# Reading a nanobody interface on a glutaredoxin-related protein

A lysine is the residue to watch on this target, a glutaredoxin-related protein from an unclassified member of the Caudoviricetes. It sits on a loop beside a greasy helix, and a binder has to satisfy both. The binder here is a nanobody, and its residues are numbered sequentially along the chain shown.

Target sequence: MFKIYGRNGCSSCVQAKALLESKGIPLEYLSIGKDYDLQKFMSFNPSHKTFPLITRVVEGVEKYVGGLTELKEILK

Starting nanobody: QVQLVESGGGLVQAGGSLRLSCAASGSISIDNIVGWYRQAPGKQRELVAAIVGDNLTYYADSVKGRFTLSRDNAKNTVYLQMNSLKPEDTAVYYCNVELDESYWGQGTQVTVSS

Modelled complex:
């Protein structure tokens, strides 16, 4: 399962969601200010300041993946 | 094209205050995350605080409760109010935004004497 940490008006966030949906991969889409805060976002990688931020949950452990580019690379 | 200019640094006694400004020239959006980083001599650059939107903020544990971010969207400027300053806050402070590439200011020196 993947988590997409996104925002309103983010085309790359929409693309990440669509990519996972097209492959039938379980996902959770989260919106900043509604579902999580900037503290959570920055906790994964202090150098990652673009949307989306993507994580993968395996056996209850959430691991940082990156952004849309890194997601595409994983799913090749 | 984006240029970031930090200002407001200086020499201050421990317990004092400074207000840093990060003025942007060029197109940045309220939806971009603006970060303040600092680098002390011989140390890695570290994230201190960040803001997105009007009031969605992050603070590192070492500055939480002492530093406050705000922004003036009309002036395209983000402010870092630094209170109760300590010698360990001594560093060059940089603002940064990630867009098509990474944009950094030149930095502003903050020196806190005991």
């Amino acid at each position: 399962m993947f988590k997409i940490y996104g925002r309103n008006g983010c085309s790359s966030c929409v693309q990440a969601k669509a990519l996972l949906e097209s492959k039938g991969i379980p996902l959770e889409y989260l919106s900043i200010g509604k579902d999580y805060d900037l503290q959570k976002f920055m906790s994964f990688n202090p150098s990652h300041k673009t949307f989306p931020l993507i994580t993968r949950v395996v056996e209850g452990v959430e691991k940082y993946v990156g952004g849309l580019t890194e997601l595409k690379e994983i799913l090749k | 094209q984006v240029q970031l200019v930090e200002s407001g640094g200086g020499l201050v006694q421990a317990g004092g205050s400074l207000r840093l400004s990060c003025a942007a020239s060029g197109s940045i959006s309220i939806d971009n995350i603006v970060g303040w980083y600092r680098q002390a001599p011989g140390k890695q650059r570290e994230l201190v605080a960040a803001i997105v939107g009007d009031n969605l903020t992050y603070y590192a544990d070492s500055v939480k409760g002492r530093f406050t971010l705000s922004r003036d969207n009309a002036k395209n400027t983000v402010y870092l109010q630094m209170n109760s300053l300590k010698p360990e806050d001594t560093a060059v402070y940089y603002c940064n935004v990630e867009l098509d590439e990474s944009y950094w200011g030149q930095g502003t020196q903050v020196t806190v004497s005991s």

The lysine is K49. In the starting model, four nanobody residues meet it: I33 in CDR1, Y37 in the framework, and N96 and E98 in CDR3. I33 also reaches the target's L38, F41 and F51, while Y58 in CDR2 covers L38, Q39 and M42. Nearby, the binder's L47 rests against the target's M42 and P46, L56 against I32 and G33, V52 against L38, and D31 against R7.

All structures and binding outcomes here are computed from modelled complexes, not measured. Each design mutates the working design, which starts as the sequence above. A design predicted to bind better becomes the new working design; otherwise its mutations are dropped.

## 1. Positions 58 and 96

Q: Good or bad for binding: Y58->T in CDR2 together with N96->V in CDR3?

A: Bad, by a wide margin, according to the prediction. In the working design, Y58 lies against the target's L38, Q39 and M42, and N96 hydrogen-bonds to K49. The model cannot place the variant firmly. Valine's side chain has no hydrogen-bonding group, so losing the link to K49 probably contributes, though the two mutations are not separated.

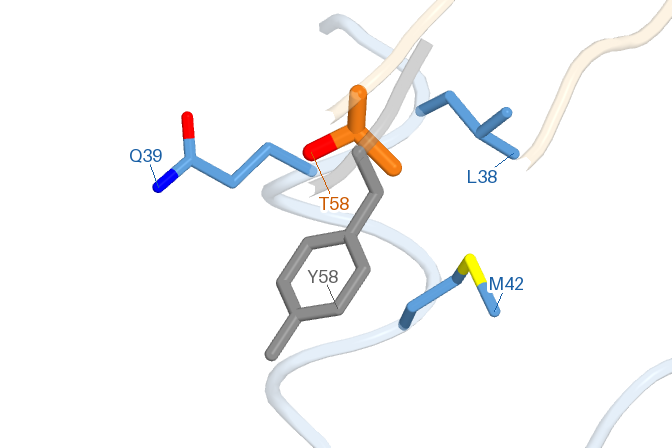
Y58->T near the target's L38, Q39 and M42, with the old side chain in gray, the new one in orange and the target's residues in blue. These views use one predicted model apiece and draw its polar contacts as dashes; the text follows the consensus of the predictions, so the two can differ.

## 2. Positions 33, 58 and 96

Q: Explain whether the variant with I33->F in CDR1, Y58->I in CDR2 and N96->L in CDR3 gains or loses affinity compared with the working design.

A: It is predicted to lose affinity, and heavily. I33 touches the target's L38, F41, K49 and F51, and both it and Y58 receive replacements that are still hydrophobic. Position 96 changes character more: leucine cannot replace asparagine's hydrogen bond to K49, which may be part of the cost. No reliable placement emerges for the trio.

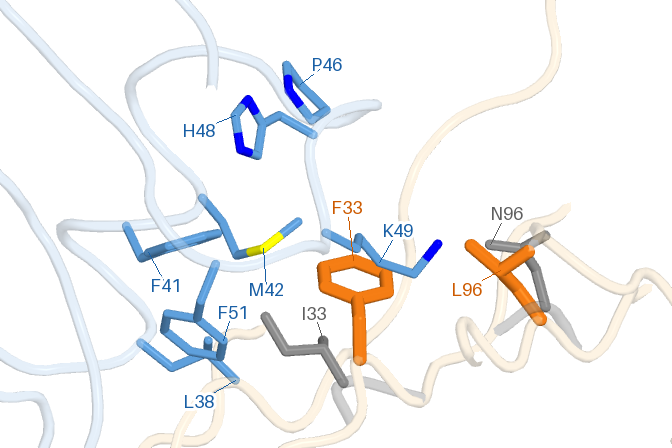
I33->F and N96->L laid onto the earlier design's pose, with the target's L38, F41, M42, P46, H48, K49 and F51.

## 3. Positions 51, 59 and 96

Q: Does the binder bind the target better with I51->P and Y59->S in CDR2 and N96->E in CDR3?

A: No, it is predicted to bind much worse. I51 only grazes the target's L38, and Y59 only grazes Q39, so little direct contact is at stake in CDR2. Glutamate's negative charge ought to suit the positive K49, so charge does not account for the drop. The contacts leave this result unexplained.

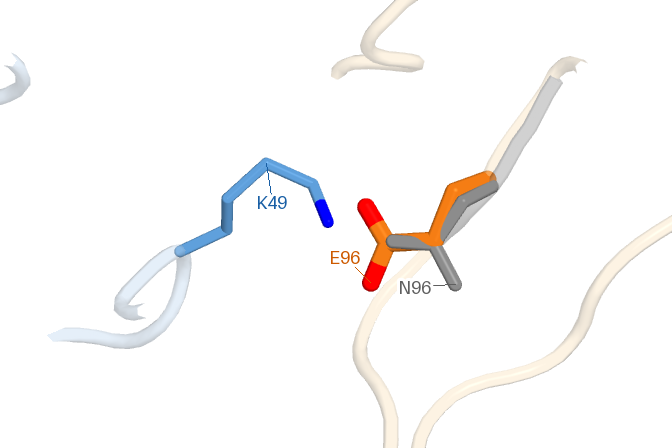
N96->E beside the target's K49, laid onto the earlier design's pose.

## 4. Positions 51, 59 and 96 again

Q: Good or bad for binding: I51->F and Y59->L in CDR2 with N96->Q in CDR3?

A: Bad again, with a large predicted drop. Glutamine keeps asparagine's amide on a longer side chain, so the polar group that could meet K49 is still there. At 51 and 59, hydrophobic side chains replace residues that have only marginal contact with the target's L38 and Q39. The model finds no dependable arrangement, and the contacts do not say which mutation is to blame.

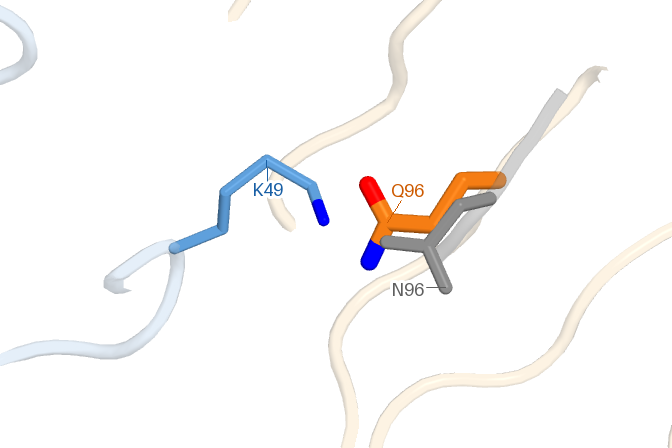
N96->Q beside the target's K49, laid onto the earlier design's pose.

## 5. Positions 58 and 59

Q: Explain whether the Y58->Q, Y59->Q variant, changed at two neighbors in CDR2, gains or loses affinity compared with the working design.

A: It loses a great deal of affinity in the prediction. Y58 is the main contact of the pair, lying over the target's L38, Q39 and M42, while Y59 just brushes Q39. Glutamine is polar and has no ring, so it is likely a poor match for L38 and M42. How the loss divides between the two positions is unknown.

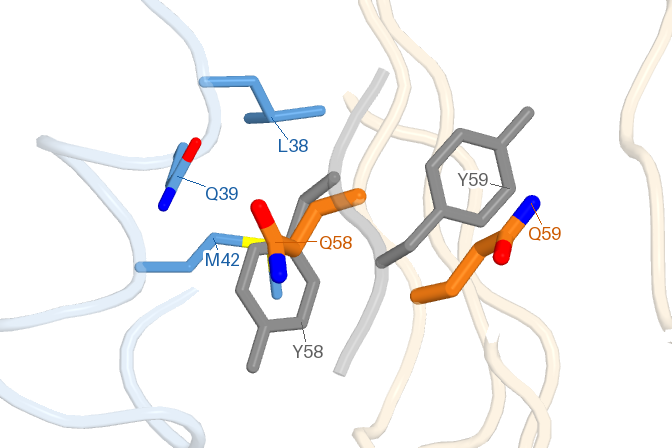
Y58->Q and Y59->Q near the target's L38, Q39 and M42.

## 6. Positions 33 and 57

Q: Does the binder bind the target better with I33->L in CDR1 and T57->Y in CDR2?

A: No, the prediction is far worse. I33 sits among the target's L38, F41, K49 and F51, and leucine is just as hydrophobic and about the same size. T57 has only faint contact with L38 and Q39, and tyrosine is much larger. Yet the modelled complex loses its definition, and neither the old contacts nor simple chemistry explains why.

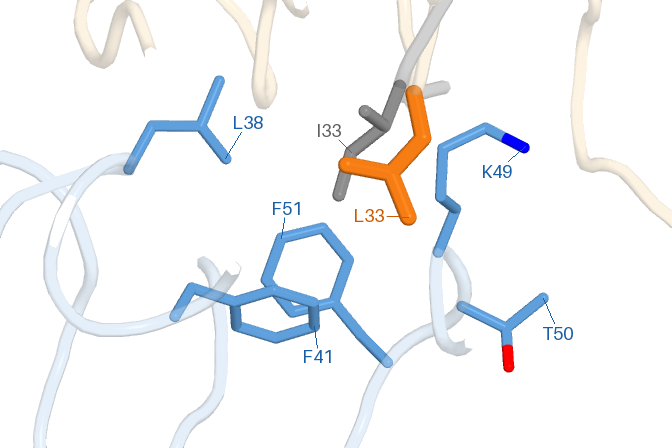
I33->L laid onto the earlier design's pose, with the target's L38, F41, K49, T50 and F51.

## 7. Positions 33, 35 and 96

Q: Good or bad for binding: I33->P and G35->N in CDR1, plus N96->R in CDR3?

A: Bad, and strongly so by prediction. All three positions lie near the target's K49: I33 rests on it, G35 comes just within reach, and N96 hydrogen-bonds to it. Arginine carries the same positive charge as K49, so repulsion is a plausible part of the trouble. The other two mutations may matter as much.

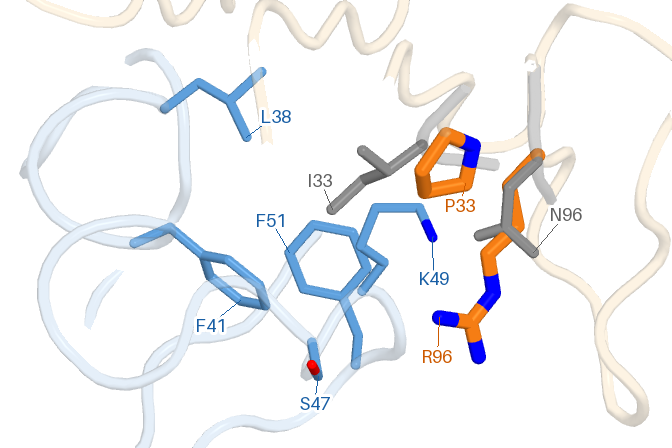
I33->P and N96->R laid onto the earlier design's pose, with the target's L38, F41, S47, K49 and F51.

## 8. Positions 56 and 98

Q: Explain whether the variant with L56->F in CDR2 and E98->V in CDR3 gains or loses affinity compared with the working design.

A: It is expected to lose much of its affinity. E98 forms a salt bridge with the target's K49, and uncharged valine cannot. That is the likelier source of harm, since phenylalanine at 56 stays hydrophobic where leucine met I32 and G33. Still, the mutations arrive together, and the variant has no trustworthy pose to inspect.

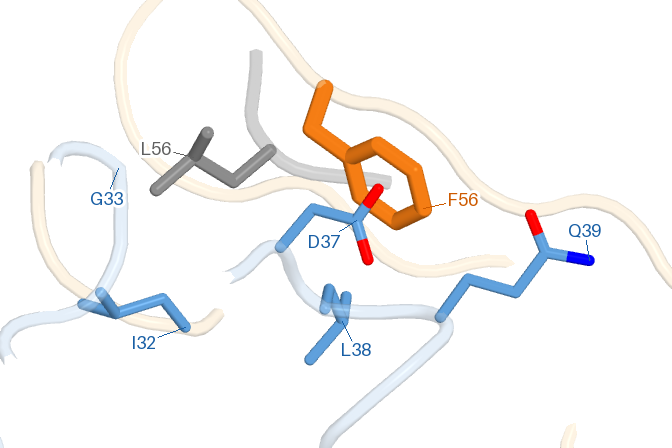
L56->F near the target's I32, G33, D37, L38 and Q39.

## 9. Positions 51 and 98

Q: Does the binder bind the target better with I51->L in CDR2 and E98->L in CDR3?

A: No, much worse, the model predicts. Position 51 sees a mild swap between two hydrophobic residues of equal size, at a spot that hardly meets the target's L38. Position 98 gives up its negative charge, and with it the salt bridge to K49. That loss probably weighs more, though this design does not isolate it.

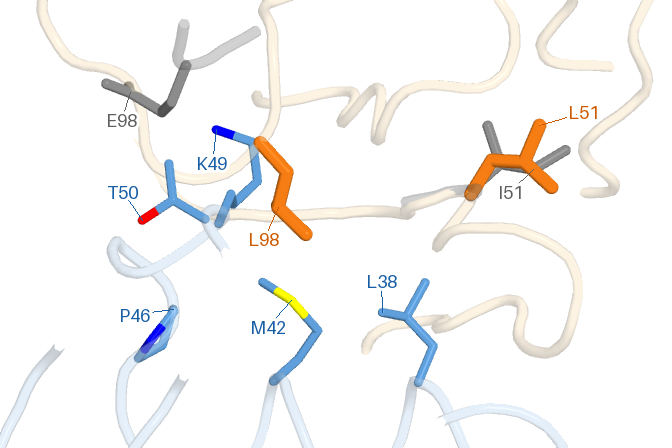
E98->L and I51->L laid onto the earlier design's pose, with the target's L38, M42, P46, K49 and T50.

## 10. Positions 56 and 96

Q: Good or bad for binding: L56->T in CDR2 with N96->W in CDR3?

A: Bad, with another large predicted loss. L56 covers the target's I32 and G33; threonine is smaller and more polar, so it likely offers I32 less. At 96, a bulky aromatic ring replaces the compact asparagine that hydrogen-bonds to K49. Either mutation could be responsible for the complex losing its clear fit.

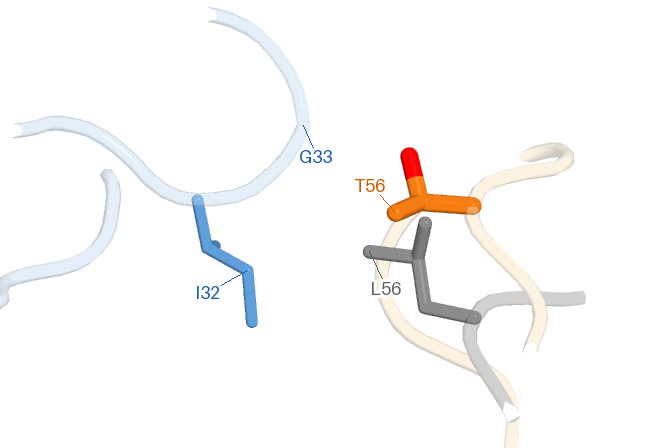
L56->T near the target's I32 and G33.

## 11. Positions 33, 96 and 98

Q: Explain whether the variant with I33->T in CDR1 and N96->L and E98->L in CDR3 gains or loses affinity compared with the working design.

A: It loses affinity by a large predicted margin. The target's K49 is in contact with all three original residues: I33 lies against it, N96 hydrogen-bonds to it and E98 forms a salt bridge. Two leucines remove both polar partners in CDR3, which probably leaves the lysine's charge poorly matched. Threonine's share cannot be told apart.

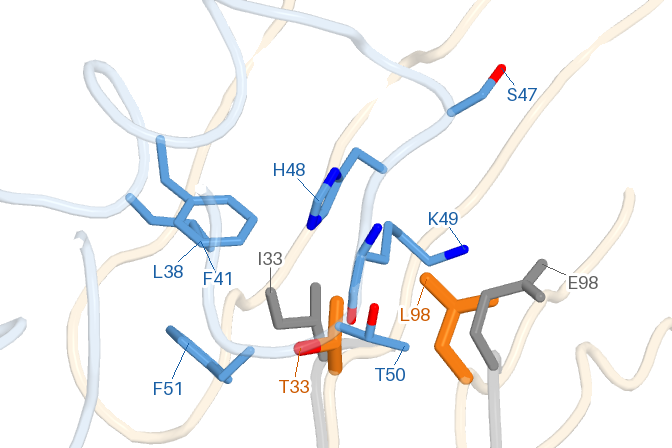
I33->T and E98->L laid onto the earlier design's pose, with the target's L38, F41, S47, H48, K49, T50 and F51.

## 12. Positions 33 and 52

Q: Does the binder bind the target better with I33->D in CDR1 and V52->I in CDR2?

A: No, it is predicted to do far worse. Aspartate puts a negative charge where isoleucine met the target's L38, F41 and F51, and a charge is likely costly among such greasy neighbors, even with K49 close by. V52->I is the gentler mutation, one hydrophobic residue for a slightly larger one beside L38, but its effect is not isolated.

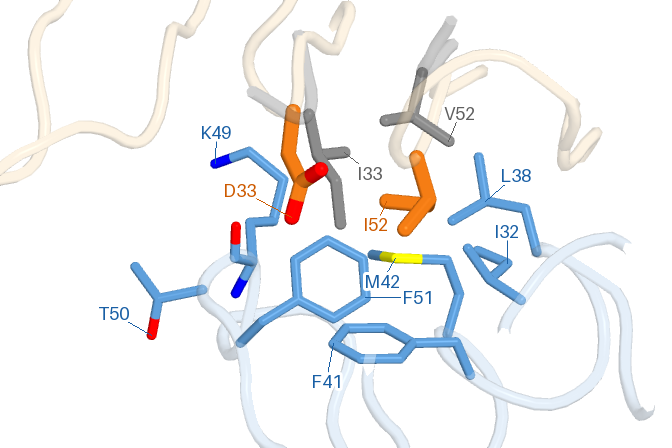
I33->D and V52->I laid onto the earlier design's pose, with the target's I32, L38, F41, M42, K49, T50 and F51.

## 13. Positions 33 and 51

Q: Good or bad for binding: I33->R in CDR1 with I51->V in CDR2?

A: Bad, and by a long way in the prediction. Arginine brings a positive charge to a position that touches the target's K49, itself positive, and the rest of that surface, L38, F41 and F51, is hydrophobic. Charge is therefore the likely problem. I51->V trims a residue with only slight contact to L38, and its part remains unknown.

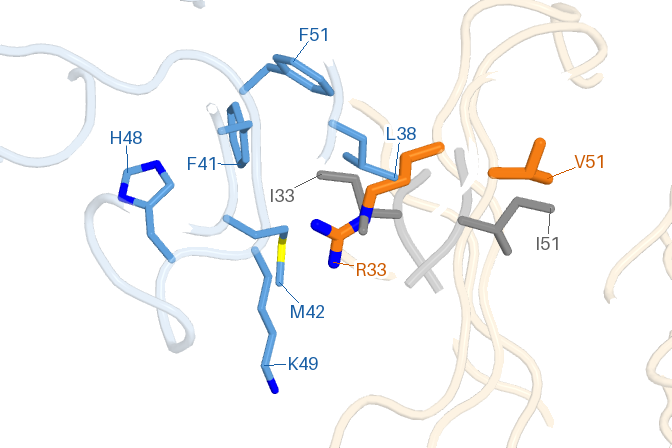
I33->R and I51->V near the target's L38, F41, M42, H48, K49 and F51.

## 14. Positions 33 and 52 again

Q: Explain whether the I33->Q, V52->I variant, changed in CDR1 and CDR2, gains or loses affinity compared with the working design.

A: It is predicted to lose affinity, and the loss is large. Glutamine is uncharged but polar, and it takes the place of an isoleucine that nestles against the target's L38, F41, K49 and F51. A polar group probably suits that greasy surface badly. V52->I, next to L38, comes along too, so the blame stays shared.

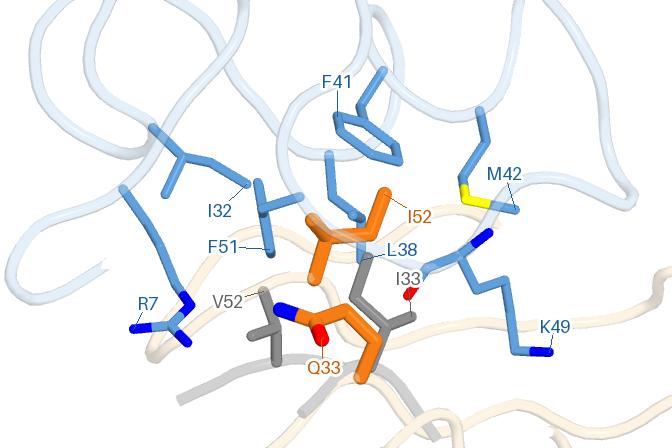
I33->Q and V52->I laid onto the earlier design's pose, with the target's R7, I32, L38, F41, M42, K49 and F51.

## 15. Positions 34 and 35

Q: Does the binder bind the target better with V34->I and G35->A, side by side in CDR1?

A: Yes, better by prediction, so both mutations join the working design. G35 only skims the target's K49, whereas A35 rests against it. Alanine's extra methyl group is small but probably supplies that contact. Neither V34 nor I34 holds a lasting contact with the target, so any contribution from that mutation is not visible here.

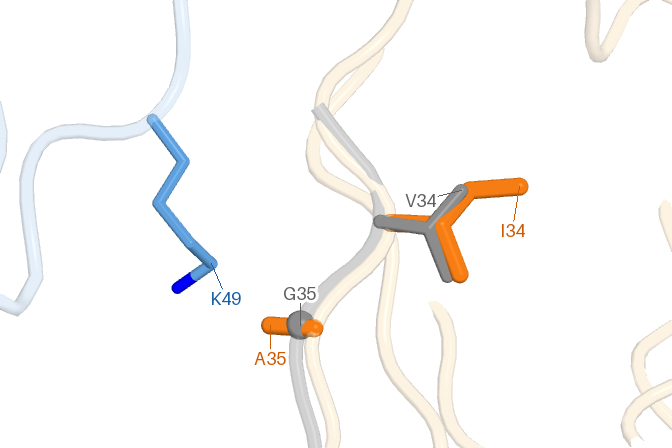
G35->A and V34->I near the target's K49.

## 16. Positions 30, 35 and 58

Q: Good or bad for binding: I30->S and A35->G in CDR1 with Y58->D in CDR2?

A: Bad; the predicted binding falls sharply. A35->G reverses a mutation just adopted and removes the methyl group that meets the target's K49. Y58->D sets a negative charge against L38 and M42, a likely mismatch. I30 has no lasting target contact to lose. The three effects cannot be divided.

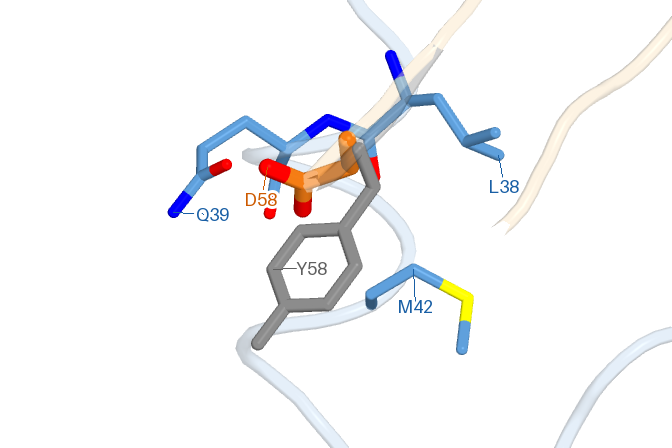
Y58->D laid onto the earlier design's pose, with the target's L38, Q39 and M42.

## 17. Positions 33 and 56

Q: Explain whether the variant with I33->E in CDR1 and L56->F in CDR2 gains or loses affinity compared with the working design.

A: It loses affinity, and the predicted loss is severe. Glutamate could in principle attract the target's K49, but it also places a charge among L38, F41 and F51, which probably costs more. L56->F keeps a hydrophobic side chain near I32 and G33, and its own effect is hidden by the pairing.

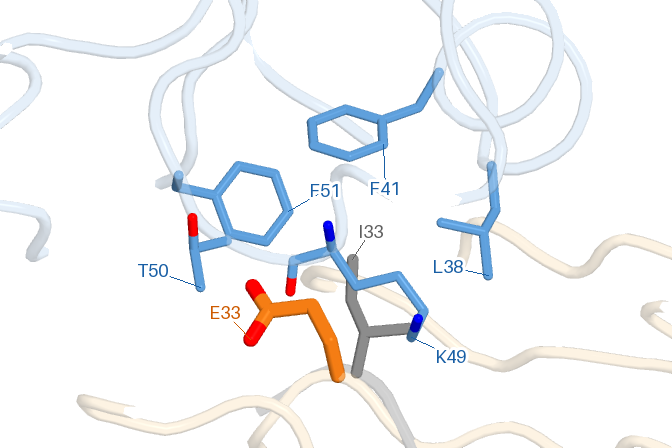
I33->E laid onto the earlier design's pose, with the target's L38, F41, K49, T50 and F51.

## 18. Positions 52 and 58

Q: Does the binder bind the target better with V52->Y and Y58->A, both in CDR2?

A: Yes, better, the model predicts, and the pair enters the working design. V52 meets only the target's L38; Y52 reaches R7, I32, L38 and F51, probably because it is larger. A58, though small, still touches L38, Q39 and M42. Elsewhere in the binder, A50 now meets M42, N96 lies against K49, and Y59's backbone hydrogen-bonds to Q39. In exchange, L56 leaves G33 and E98 loses its salt bridge with K49.

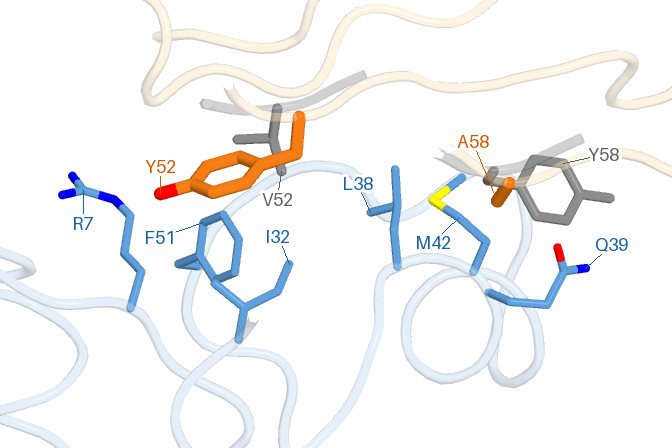
V52->Y and Y58->A near the target's R7, I32, L38, Q39, M42 and F51.

## 19. Positions 57, 59 and 101

Q: Good or bad for binding: T57->F and Y59->F in CDR2 with E101->R in CDR3?

A: Good, by prediction, and all three mutations are kept. Their own contacts hardly change: F57 still just grazes the target's L38 and Q39, F59 keeps the backbone hydrogen bond to Q39, and R101, like E101, has no lasting contact. Elsewhere, E98 regains its salt bridge with K49 but leaves T50. The contacts do not show which mutation helps.

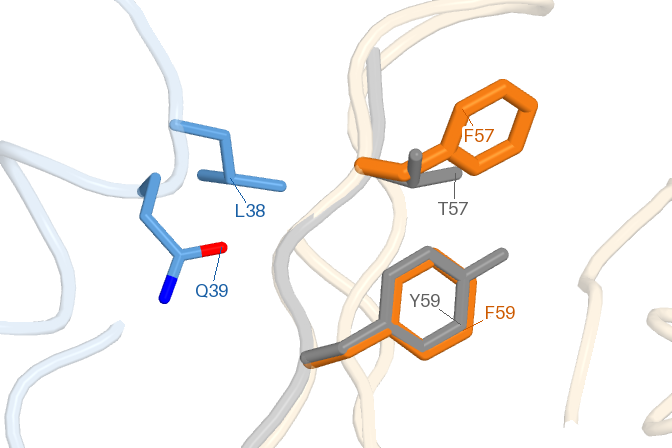
T57->F and Y59->F near the target's L38 and Q39.

## The final design

The working design now stands as the best of the series, predicted to bind far better than the starting nanobody. It carries V34->I, G35->A, V52->Y, T57->F, Y58->A, Y59->F and E101->R.

Final nanobody: QVQLVESGGGLVQAGGSLRLSCAASGSISIDNIIAWYRQAPGKQRELVAAIYGDNLFAFADSVKGRFTLSRDNAKNTVYLQMNSLKPEDTAVYYCNVELDRSYWGQGTQVTVSS

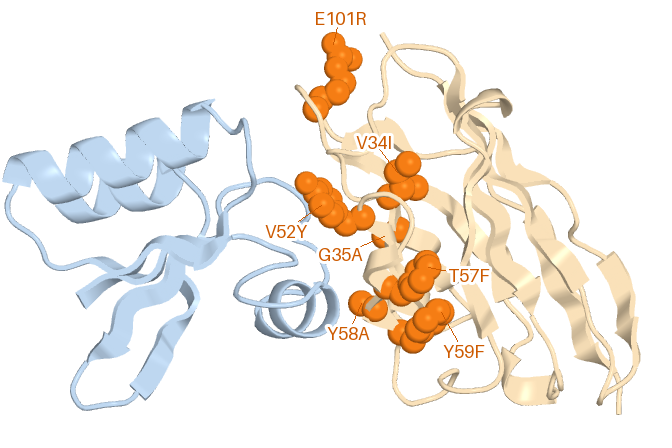
The whole final complex, with the target in pale blue, the binder in pale orange and the side chains that differ from the start as orange spheres.

## What this target wants from a binder

The predictions favor a binder that treats K49 as both a charge and a surface. E98 supplies the negative charge, N96 and Y37 supply hydrogen bonds, and I33 and A35 lie against the lysine. Every replacement tried at 96 (V, L, E, Q, R, W) or at 98 (V, L) falls far behind, though always alongside other mutations. Keeping asparagine and glutamate there is the safer choice.

Position 33 faces L38, F41 and F51 as well as K49, and favors isoleucine. Polar and charged replacements fail there, but so do leucine and phenylalanine, so being hydrophobic may not be enough. Again, none is tested alone.

At 35, alanine looks preferable to glycine. In CDR2, a large aromatic residue at 52 spans R7, I32, L38 and F51, and it works together with a small alanine at 58; whether either succeeds without the other is untested. Position 59 accepts tyrosine or phenylalanine, while serine, leucine and glutamine appear only in failing designs. L56, against I32, is best left as leucine on present evidence, and I51 as isoleucine.

What to avoid is a positive charge facing K49, the loss of its polar partners, and charged or polar groups set against the greasy helix. D31, Y37 and L47 also hold contacts in the final model, with R7, with P46 and K49, and with M42 and P46 respectively. They are never mutated here, so their importance is inferred from contact alone.